This notebook concerns the bifunctional enzyme CysN/CysC from Paraburkholderia ultramafica, possibly one domain of it, and a nanobody (VHH) designed to bind it. Residues are numbered sequentially along each chain.

Target sequence: MLREAAPEPAKKLEADLCWFDDTPLSTQRKYLLRQTTNTVIARIGAIKQVLDVHTLSHATDRHDLTMNDIGRVSLTLQKPIVADAYDSHPGTGAFVLIDEATHHTVAAGMIREFSA

Starting nanobody, the first baseline: DVQLVESGGGSVQAGGSLRLSCAASGKTSSILAMGWFRQAPGKEREGVAAGNRFNGGTYYADSVKGRFTVSLDNAENTVYLQMNSLKPEDTALYYCAAFEFASSRDGGRSLIAYWGQGTQVTVSS

Here is the predicted structure of the unmutated complex.
Amino acid sequence: MLREAAPEPAKKLEADLCWFDDTPLSTQRKYLLRQTTNTVIARIGAIKQVLDVHTLSHATDRHDLTMNDIGRVSLTLQKPIVADAYDSHPGTGAFVLIDEATHHTVAAGMIREFSA
Amino acid sequence: DVQLVESGGGSVQAGGSLRLSCAASGKTSSILAMGWFRQAPGKEREGVAAGNRFNGGTYYADSVKGRFTVSLDNAENTVYLQMNSLKPEDTALYYCAAFEFASSRDGGRSLIAYWGQGTQVTVSS
């Protein structure tokens, strides 16, 4: 039997995402996370790594993502979701972020890990 | 692991064209961007062009803008470089590269780069 353990609901995630909006990512804003048919409020806790597509290099000590930047971030959700890492189940491991005020899609992401 | 295999290099006269391709295999779902680098003898490796796998955004070194076009086929995990109006100074070993973030278990701060073996492009005057 080659199964993984059944996923548990999670409120904290690590994800890779690409930023699509003119307004940079803010850790002080609430976003809507849409995953499959779920929509939950999310905040970005930290920007852990940034890939600068200009140079294809790691930019240390950055605290924002601007349009077309790719980053590894932590996310905290207002309520848990049932999801899998993208590598295991792309259908439930993908999400978008939506700006609550403008209703624009501001990011697309891939869930990488869960944290307690 | 990811393996990258380039093809399409060769010799061409100045003003000519070549098309490079690079196919990725292995665990490709973590790849965030793919691109092309080059290294001429006695010089440092430099970035040439790259594509973002999320939205298809592209980036070019100033020396190749308007002459080279990078494109990605995400379904085939393949990146291409169309090189037009080639000049002798474009002569180099061209490497395909693919990038992902290191896991938090590996210190969490580094970009992992995968490299192909390189394909030679030689432009004669």
């Amino acid at each position: 039997m080659l199964r993984e353990a059944a996923p548990e609901p999670a409120k904290k995630l690590e994800a890779d995402l690409c930023w699509f909006d003119d307004t940079p990512l803010s850790t002080q804003r609430k976003y809507l996370l849409r995953q499959t048919t779920n929509t939950v409020i999310a905040r970005i806790g930290a920007i852990k790594q940034v890939l600068d597509v200009h140079t294809l290099s790691h930019a240390t000590d950055r605290h924002d993502l601007t349009m077309n930047d790719i980053g590894r971030v932590s996310l905290t959700l207002q309520k848990p979701i049932v999801a899998d890492a993208y590598d295991s189940h792309p259908g439930t491991g993908a999400f978008v972020l939506i700006d609550e005020a403008t209703h624009h899609t501001v990011a697309a992401g891939m869930i990488r890990e869960f944290s307690a | 692991d990811v393996q990258l295999v380039e093809s399409g290099g060769g010799s061409v006269q100045a003003g000519g064209s070549l098309r490079l391709s690079c196919a990725a295999s292995g665990k490709t779902s973590s790849i965030l961007a793919m691109g092309w680098f080059r290294q001429a003898p006695g010089k440092e490796r430099e970035g040439v062009a790259a594509g973002n796998r999320f939205n298809g955004g592209t980036y070019y070194a100033d020396s190749v803008k308007g002459r080279f076009t990078v494109s990605l086929d995400n379904a085939e995990n393949t990146v291409y470089l169309q090189m037009n109006s080639l000049k002798p100074e474009d002569t180099a070993l061209y490497y395909c590269a693919a990038f992902e973030f290191a896991s938090s278990r590996d210190g969490g701060r580094s970009l992992i780069a995968y490299w192909g073996q390189g394909t030679q492009v030689t432009v004669s005057s």

The structures and outcomes here all come from computation; any change in binding is a forecast, and none was measured.

The first design carried three mutations: leucine in place of Phe54 in CDR2, and aspartate in place of Ser110 and valine in place of Leu111, both in CDR3. Predicted affinity was much lower, and the baseline stood. In the baseline, Phe54 filled a greasy patch of target Leu17, Cys18, Ile70, Ala108 and Met110, while Leu111 lay against target Leu51, Ser57 and His58. Ser110 only grazed target Gln49. The variant had no trustworthy modelled placement, so its contacts cannot be read. Both hydrophobic swaps removed bulk, which may have cost packing, but the three changes cannot be separated.

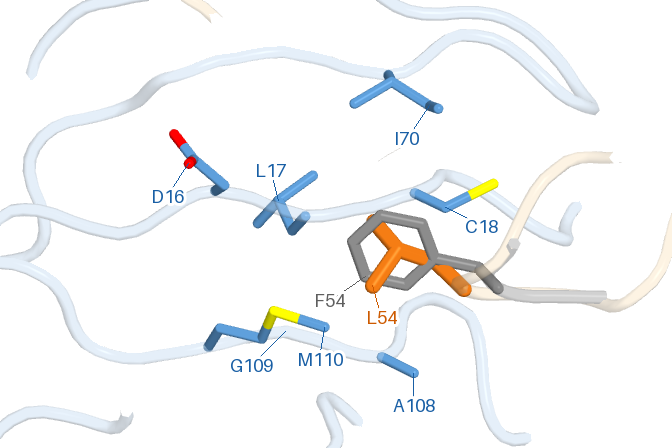
Close-up of leucine in place of Phe54 (old side chain gray, new one orange, target residues blue), with target Asp16, Leu17, Cys18, Ile70, Ala108, Gly109 and Met110. These views use one predicted model apiece and draw its polar contacts as dashes; the description keeps to bonds found in a majority of the models.

The next design put tyrosine in place of Asn52 in CDR2, and threonine in place of Arg109 and glutamine in place of Ser110 in CDR3. The modelled interface deteriorated, so the baseline was kept. Asn52 had hydrogen-bonded to the backbone of target Asn68 and touched Ile70; Tyr52 lay on target Val53 and Ile70 without that hydrogen bond. Thr109 gained packing on target Lys48, Gln49 and Arg72, and Gln110 changed little. Losing the polar contact at position 52 may have outweighed those gains, though the mutations came as a group.

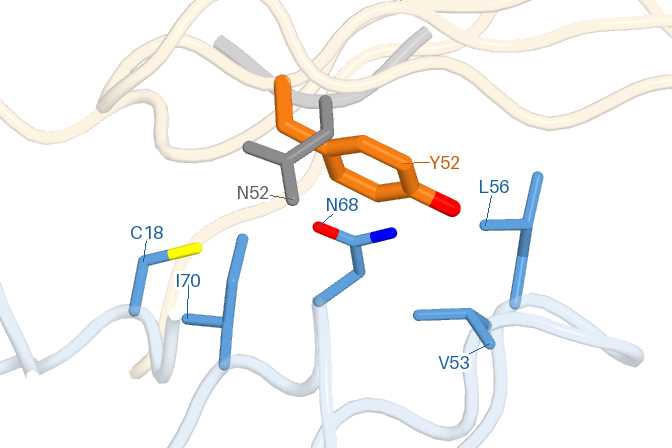
Close-up of tyrosine in place of Asn52, with target Cys18, Val53, Leu56, Asn68 and Ile70.

Another design combined alanine in place of Asn52 with glutamine in place of Phe101 and tyrosine in place of Ser104, the last two in CDR3. It was predicted to destabilize the complex strongly, and the baseline remained. Phe101 had packed across target Asp16, Gln49, Val50, Leu51, Ile70, Gly71 and Arg72, and Ser104 had hydrogen-bonded to target Glu113. No reliable pose showed what replaced these contacts. A polar glutamine probably suits the hydrophobic part of that surface poorly, but the other two changes may have contributed.

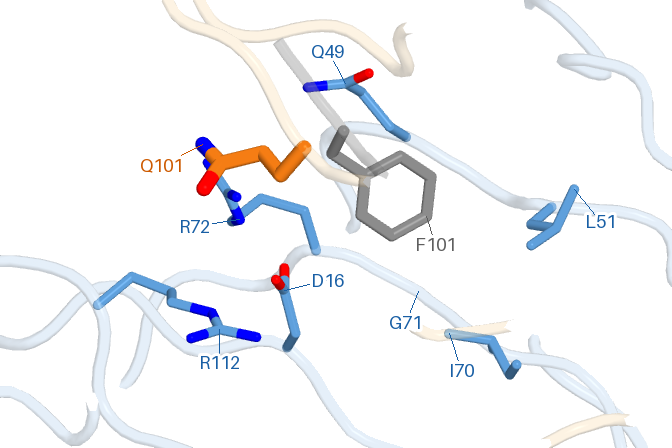
Close-up of glutamine in place of Phe101, the variant laid onto the earlier design's pose, with target Asp16, Gln49, Leu51, Ile70, Gly71, Arg72 and Arg112.

Then came proline in place of Leu32 in CDR1 together with tyrosine in place of Phe101. Predicted affinity fell sharply, and the baseline was unchanged. Leu32 had rested on target Asp16 and Ile70, beside the broad footprint of Phe101. The variant's placement was too uncertain to interpret. Tyrosine keeps the aromatic ring but adds a polar group, which may fit less well among the target's nonpolar side chains; the proline could equally be responsible.

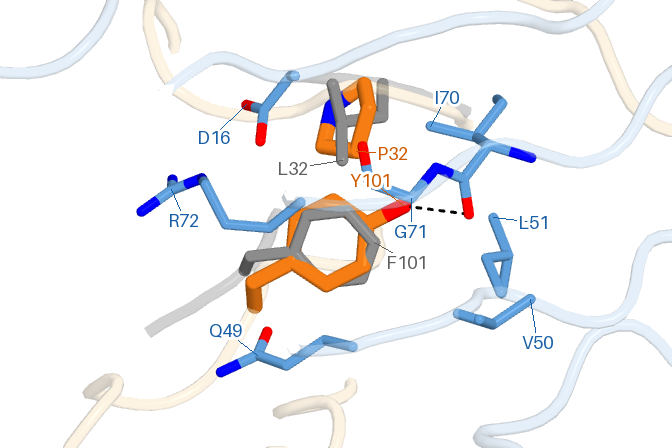
Close-up of tyrosine in place of Phe101 and proline in place of Leu32, with target Asp16, Gln49, Val50, Leu51, Ile70, Gly71 and Arg72.

Arginine in place of Ser30 in CDR1 was joined by threonine in place of Ser110. Predicted affinity was essentially level, and the baseline was retained. Ser30 had made only marginal contact with target Asp87 and Arg112. Arg30 packed on both and formed a salt bridge with Asp87, but it also sat near the like-charged target Arg72 and Arg112, which may have offset the gain. Thr110, like the serine, hardly met target Gln49.

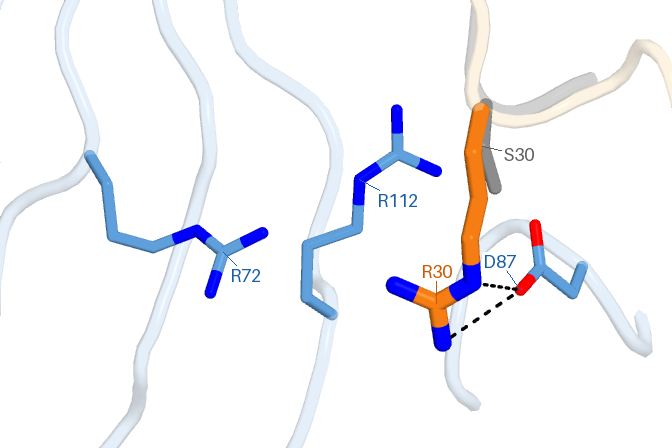
Close-up of arginine in place of Ser30, with target Arg72, Asp87 and Arg112.

The next design had a single mutation, valine in place of Phe101. The modelled interface deteriorated severely, leaving the baseline in place. With nothing else altered, the loss traced to this position, although the variant's own contacts could not be modelled with confidence. Valine is nonpolar but much smaller than phenylalanine, so it probably could not cover the same stretch of target from Asp16 to Arg72.

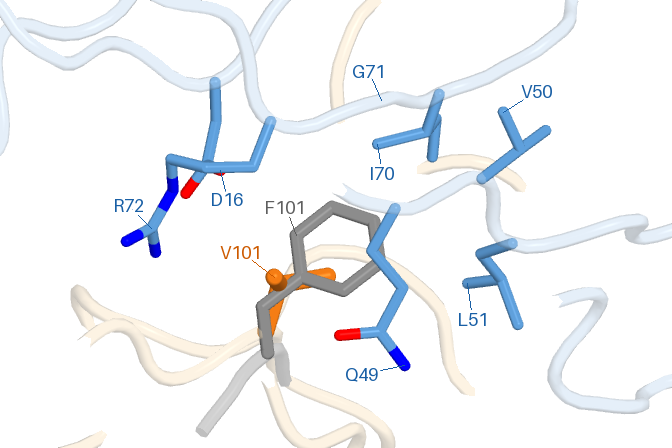
Close-up of valine in place of Phe101, with target Asp16, Gln49, Val50, Leu51, Ile70, Gly71 and Arg72.

Lysine in place of Ser29 in CDR1 was also tried alone. Predicted affinity was nearly unchanged, and the baseline carried on. Ser29 had packed on target Tyr86 and hydrogen-bonded to Asp87; Lys29 gave up the hydrogen bond but packed on Tyr86, Asp87 and Pro90. The wider contact may have compensated for the lost bond.

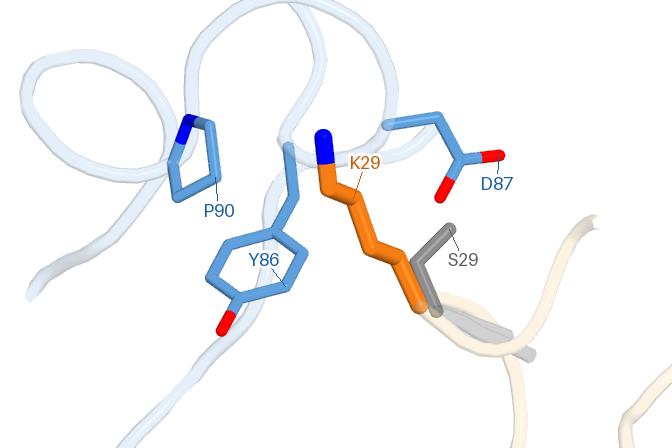
Close-up of lysine in place of Ser29, with target Tyr86, Asp87 and Pro90.

Glutamine in place of Phe101 appeared again, now with histidine in place of Gly108 in CDR3. The pair was predicted to destabilize the complex by a wide margin, and the baseline stayed. Gly108 had only brushed target Gln49, whereas Phe101 had one of the broadest contacts in the interface. No dependable pose emerged. Replacing a large nonpolar side chain with a polar one is a likely contributor, though the histidine's share is unknown.

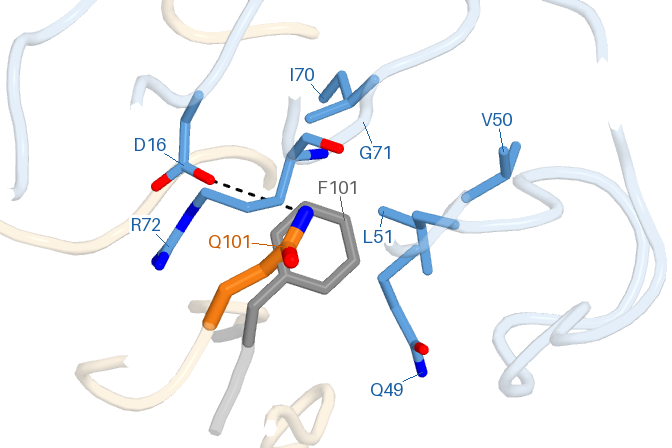
Close-up of glutamine in place of Phe101, with target Asp16, Gln49, Val50, Leu51, Ile70, Gly71 and Arg72.

Histidine in place of Ser29 was paired with tyrosine in place of Asn52. Predicted affinity dropped heavily, and the baseline held. The mutations put at risk the Ser29 contacts with target Tyr86 and Asp87 and the Asn52 hydrogen bond to the backbone of target Asn68. Without a credible pose, neither loss could be confirmed, nor could the blame be divided.

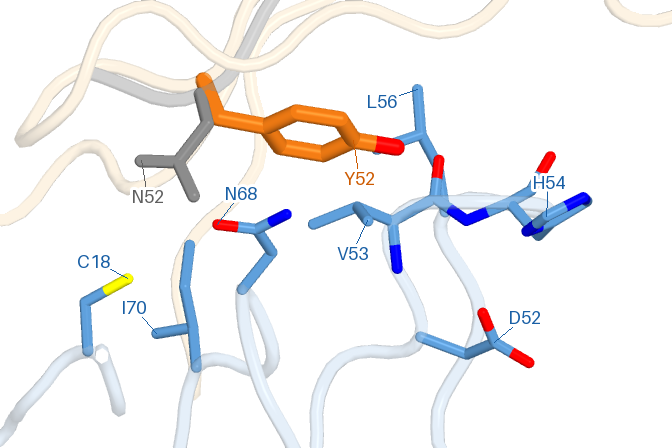
Close-up of tyrosine in place of Asn52, the variant laid onto the earlier design's pose, with target Cys18, Asp52, Val53, His54, Leu56, Asn68 and Ile70.

The following design carried threonine in place of Lys27 and asparagine in place of Ser29 in CDR1, plus glycine in place of Ser110. Its predicted affinity was about equal, so the baseline did not change. Position 27 had no steady target contact before or after. Asn29 still packed on target Tyr86 but lost the hydrogen bond to Asp87, and Gly110 remained at the margin near Gln49. That hydrogen bond may contribute little to the prediction.

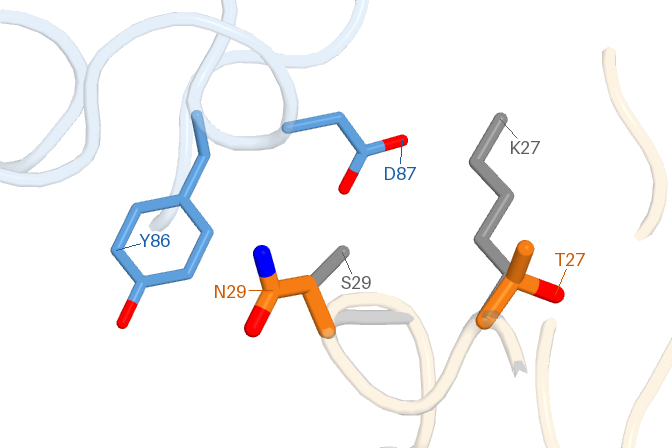
Close-up of asparagine in place of Ser29 and threonine in place of Lys27, with target Tyr86 and Asp87.

Tyrosine in place of Phe99 in CDR3 was a lone mutation. The modelled interface neither improved nor worsened appreciably, and the baseline was kept. Both side chains packed on target Leu56. The preserved aromatic ring probably explains the similar result.

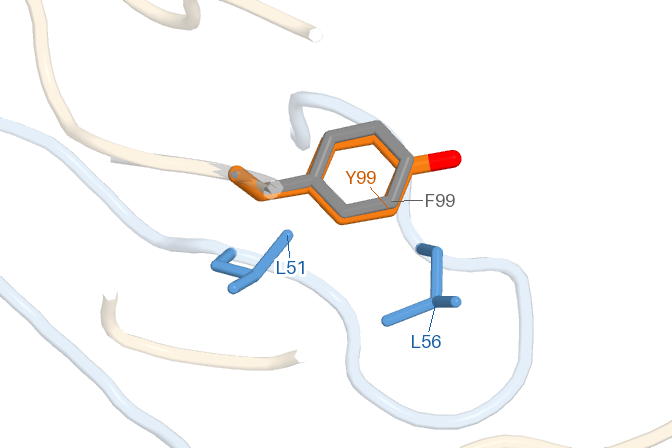
Close-up of tyrosine in place of Phe99, with target Leu51 and Leu56.

Proline in place of Ser104 and aspartate in place of Arg109 were introduced together in CDR3. Predicted affinity was higher, and this design became the new baseline. Pro104 exchanged the serine's hydrogen bond to target Glu113 for packing on Arg72 and Glu113. Asp109 packed on target Gln49 and Thr60, which Arg109 had only skimmed. Elsewhere, Ser30 gained a hydrogen bond to target Arg112 and Phe101 reached His58. The added packing may have helped, but the pair was not split.

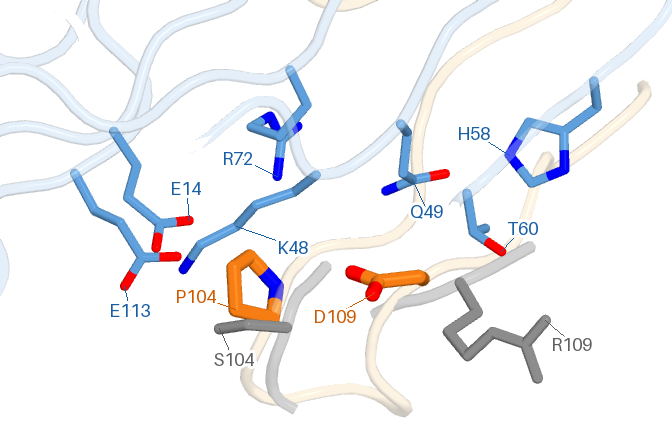
Close-up of aspartate in place of Arg109 and proline in place of Ser104, with target Glu14, Lys48, Gln49, His58, Thr60, Arg72 and Glu113.

On this new baseline, one design placed tyrosine at Ser30, leucine at Asn52 and arginine at Ser110. The modelled interface deteriorated, and the baseline was not replaced. Tyr30 packed on target Tyr86, Asp87 and Arg112 and formed several hydrogen bonds, while Leu52 packed on Val53 and Ile70. However, neighboring Ser29 lost its contacts with Tyr86 and Asp87, and Phe101 left Asp16. The bulky tyrosine may have crowded out Ser29, though the effects of the three mutations remain entangled.

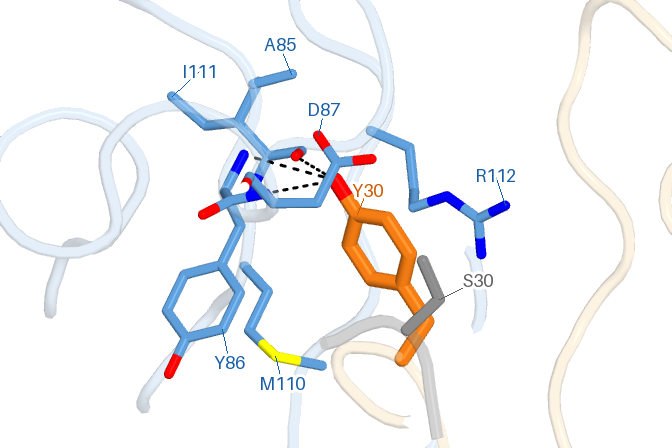
Close-up of tyrosine in place of Ser30, with target Ala85, Tyr86, Asp87, Met110, Ile111 and Arg112.

Valine in place of Asn55 in CDR2 was tested by itself. Predicted affinity was lower, and the baseline survived. Asn55 had packed on target Phe20 and hydrogen-bonded to Asn68; Val55 scarcely met Phe20. Valine's side chain cannot hydrogen-bond, a plausible reason for the decline.

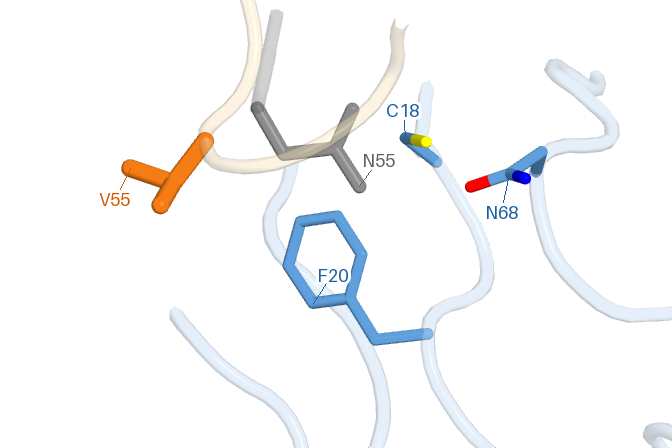
Close-up of valine in place of Asn55, with target Cys18, Phe20 and Asn68.

Next was valine in place of Ala113 near the end of CDR3, again alone. It was predicted to stabilize the complex and became the new baseline. Neither side chain had a steady target contact, and Tyr59 even lost its packing on target Val53. The contacts therefore do not explain the improvement.

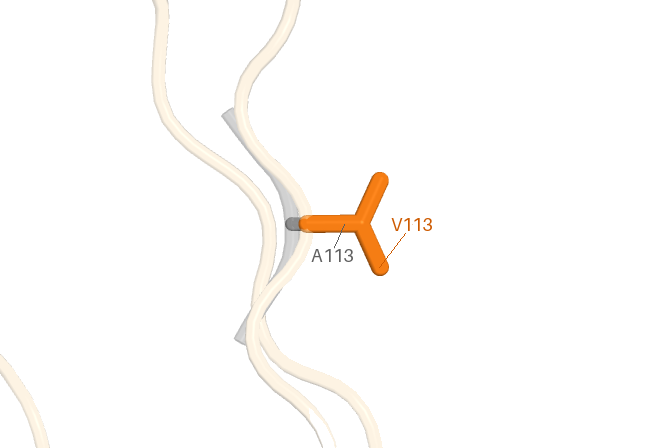
Close-up of valine in place of Ala113, with no target residue close enough to be drawn.

Serine in place of Asn55 and alanine in place of Gly57, both in CDR2, accompanied leucine in place of Phe99. Predicted affinity rose, and the design was adopted as the baseline. In the preceding model Asn55 had no steady target contact; Ser55 packed on target Phe20 and hydrogen-bonded to Asn68. Ala57 packed on Asn68, and Leu99 touched Leu51, Val53 and Leu56 where Phe99 had met only Leu51. These gains may have acted together; none can be credited alone.

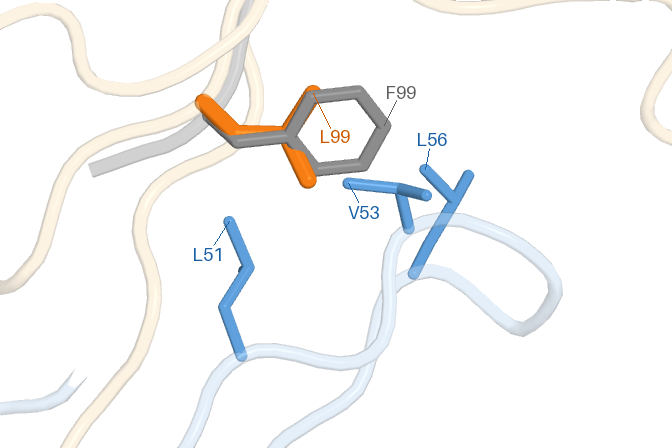
Close-up of leucine in place of Phe99, with target Leu51, Val53 and Leu56.

Glycine in place of Ser55 followed as a single mutation. Predicted affinity was far lower, and the baseline was preserved. Gly55 made no steady contact, so the packing on target Phe20 and the hydrogen bond to Asn68 both disappeared. Asn52 also lost its hydrogen bond to the Asn68 backbone. Glycine has no side chain to supply the missing contacts, which probably accounts for much of the drop.

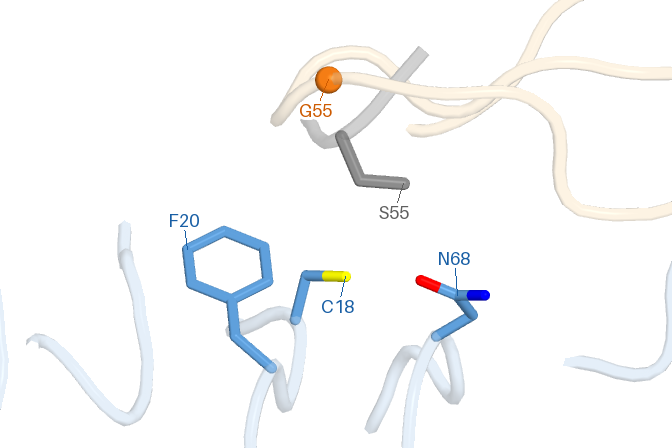
Close-up of glycine in place of Ser55, with target Cys18, Phe20 and Asn68.

The overall best was therefore the design with Ser55, Ala57, Leu99, Pro104, Asp109 and Val113. Its predicted affinity was far higher than that of the starting nanobody, with a confidently modelled interface.

Final sequence: DVQLVESGGGSVQAGGSLRLSCAASGKTSSILAMGWFRQAPGKEREGVAAGNRFSGATYYADSVKGRFTVSLDNAENTVYLQMNSLKPEDTALYYCAALEFASPRDGGDSLIVYWGQGTQVTVSS

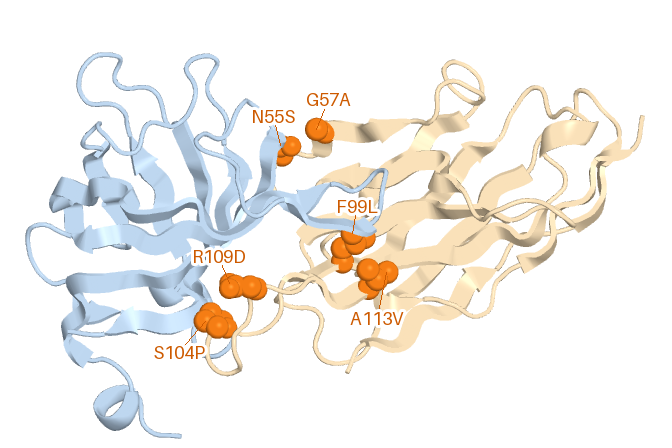
The whole final complex, target pale blue and binder pale orange, with side chains that differ from the start shown as orange spheres.

For this target, the predictions most clearly favored phenylalanine at binder position 101, a large nonpolar side chain spread over target Gln49 to Arg72. Valine alone was much worse there, and glutamine and tyrosine also failed to hold up in combinations. Position 55 favored a small polar side chain able to reach target Phe20 and Asn68; valine and especially glycine were poor substitutes. Asn52 appeared worth keeping for its bond to the Asn68 backbone, since every design that replaced it scored lower, though always with other mutations present. Phe54, Leu32 and Leu111 suited the target's greasy surface in the model, but their replacements were never tested alone. Position 99 accepted tyrosine, and leucine belonged to a favorable group. Proline at 104 and aspartate at 109 were favored as a pair, while valine at 113 helped for reasons the contacts do not reveal. Around target Tyr86 and Asp87, lysine at position 29 and arginine at position 30 brought no clear gain, so extra charge there was not favored. The predictions advise against shrinking or adding polarity at Phe101, and against removing the polar side chain at position 55.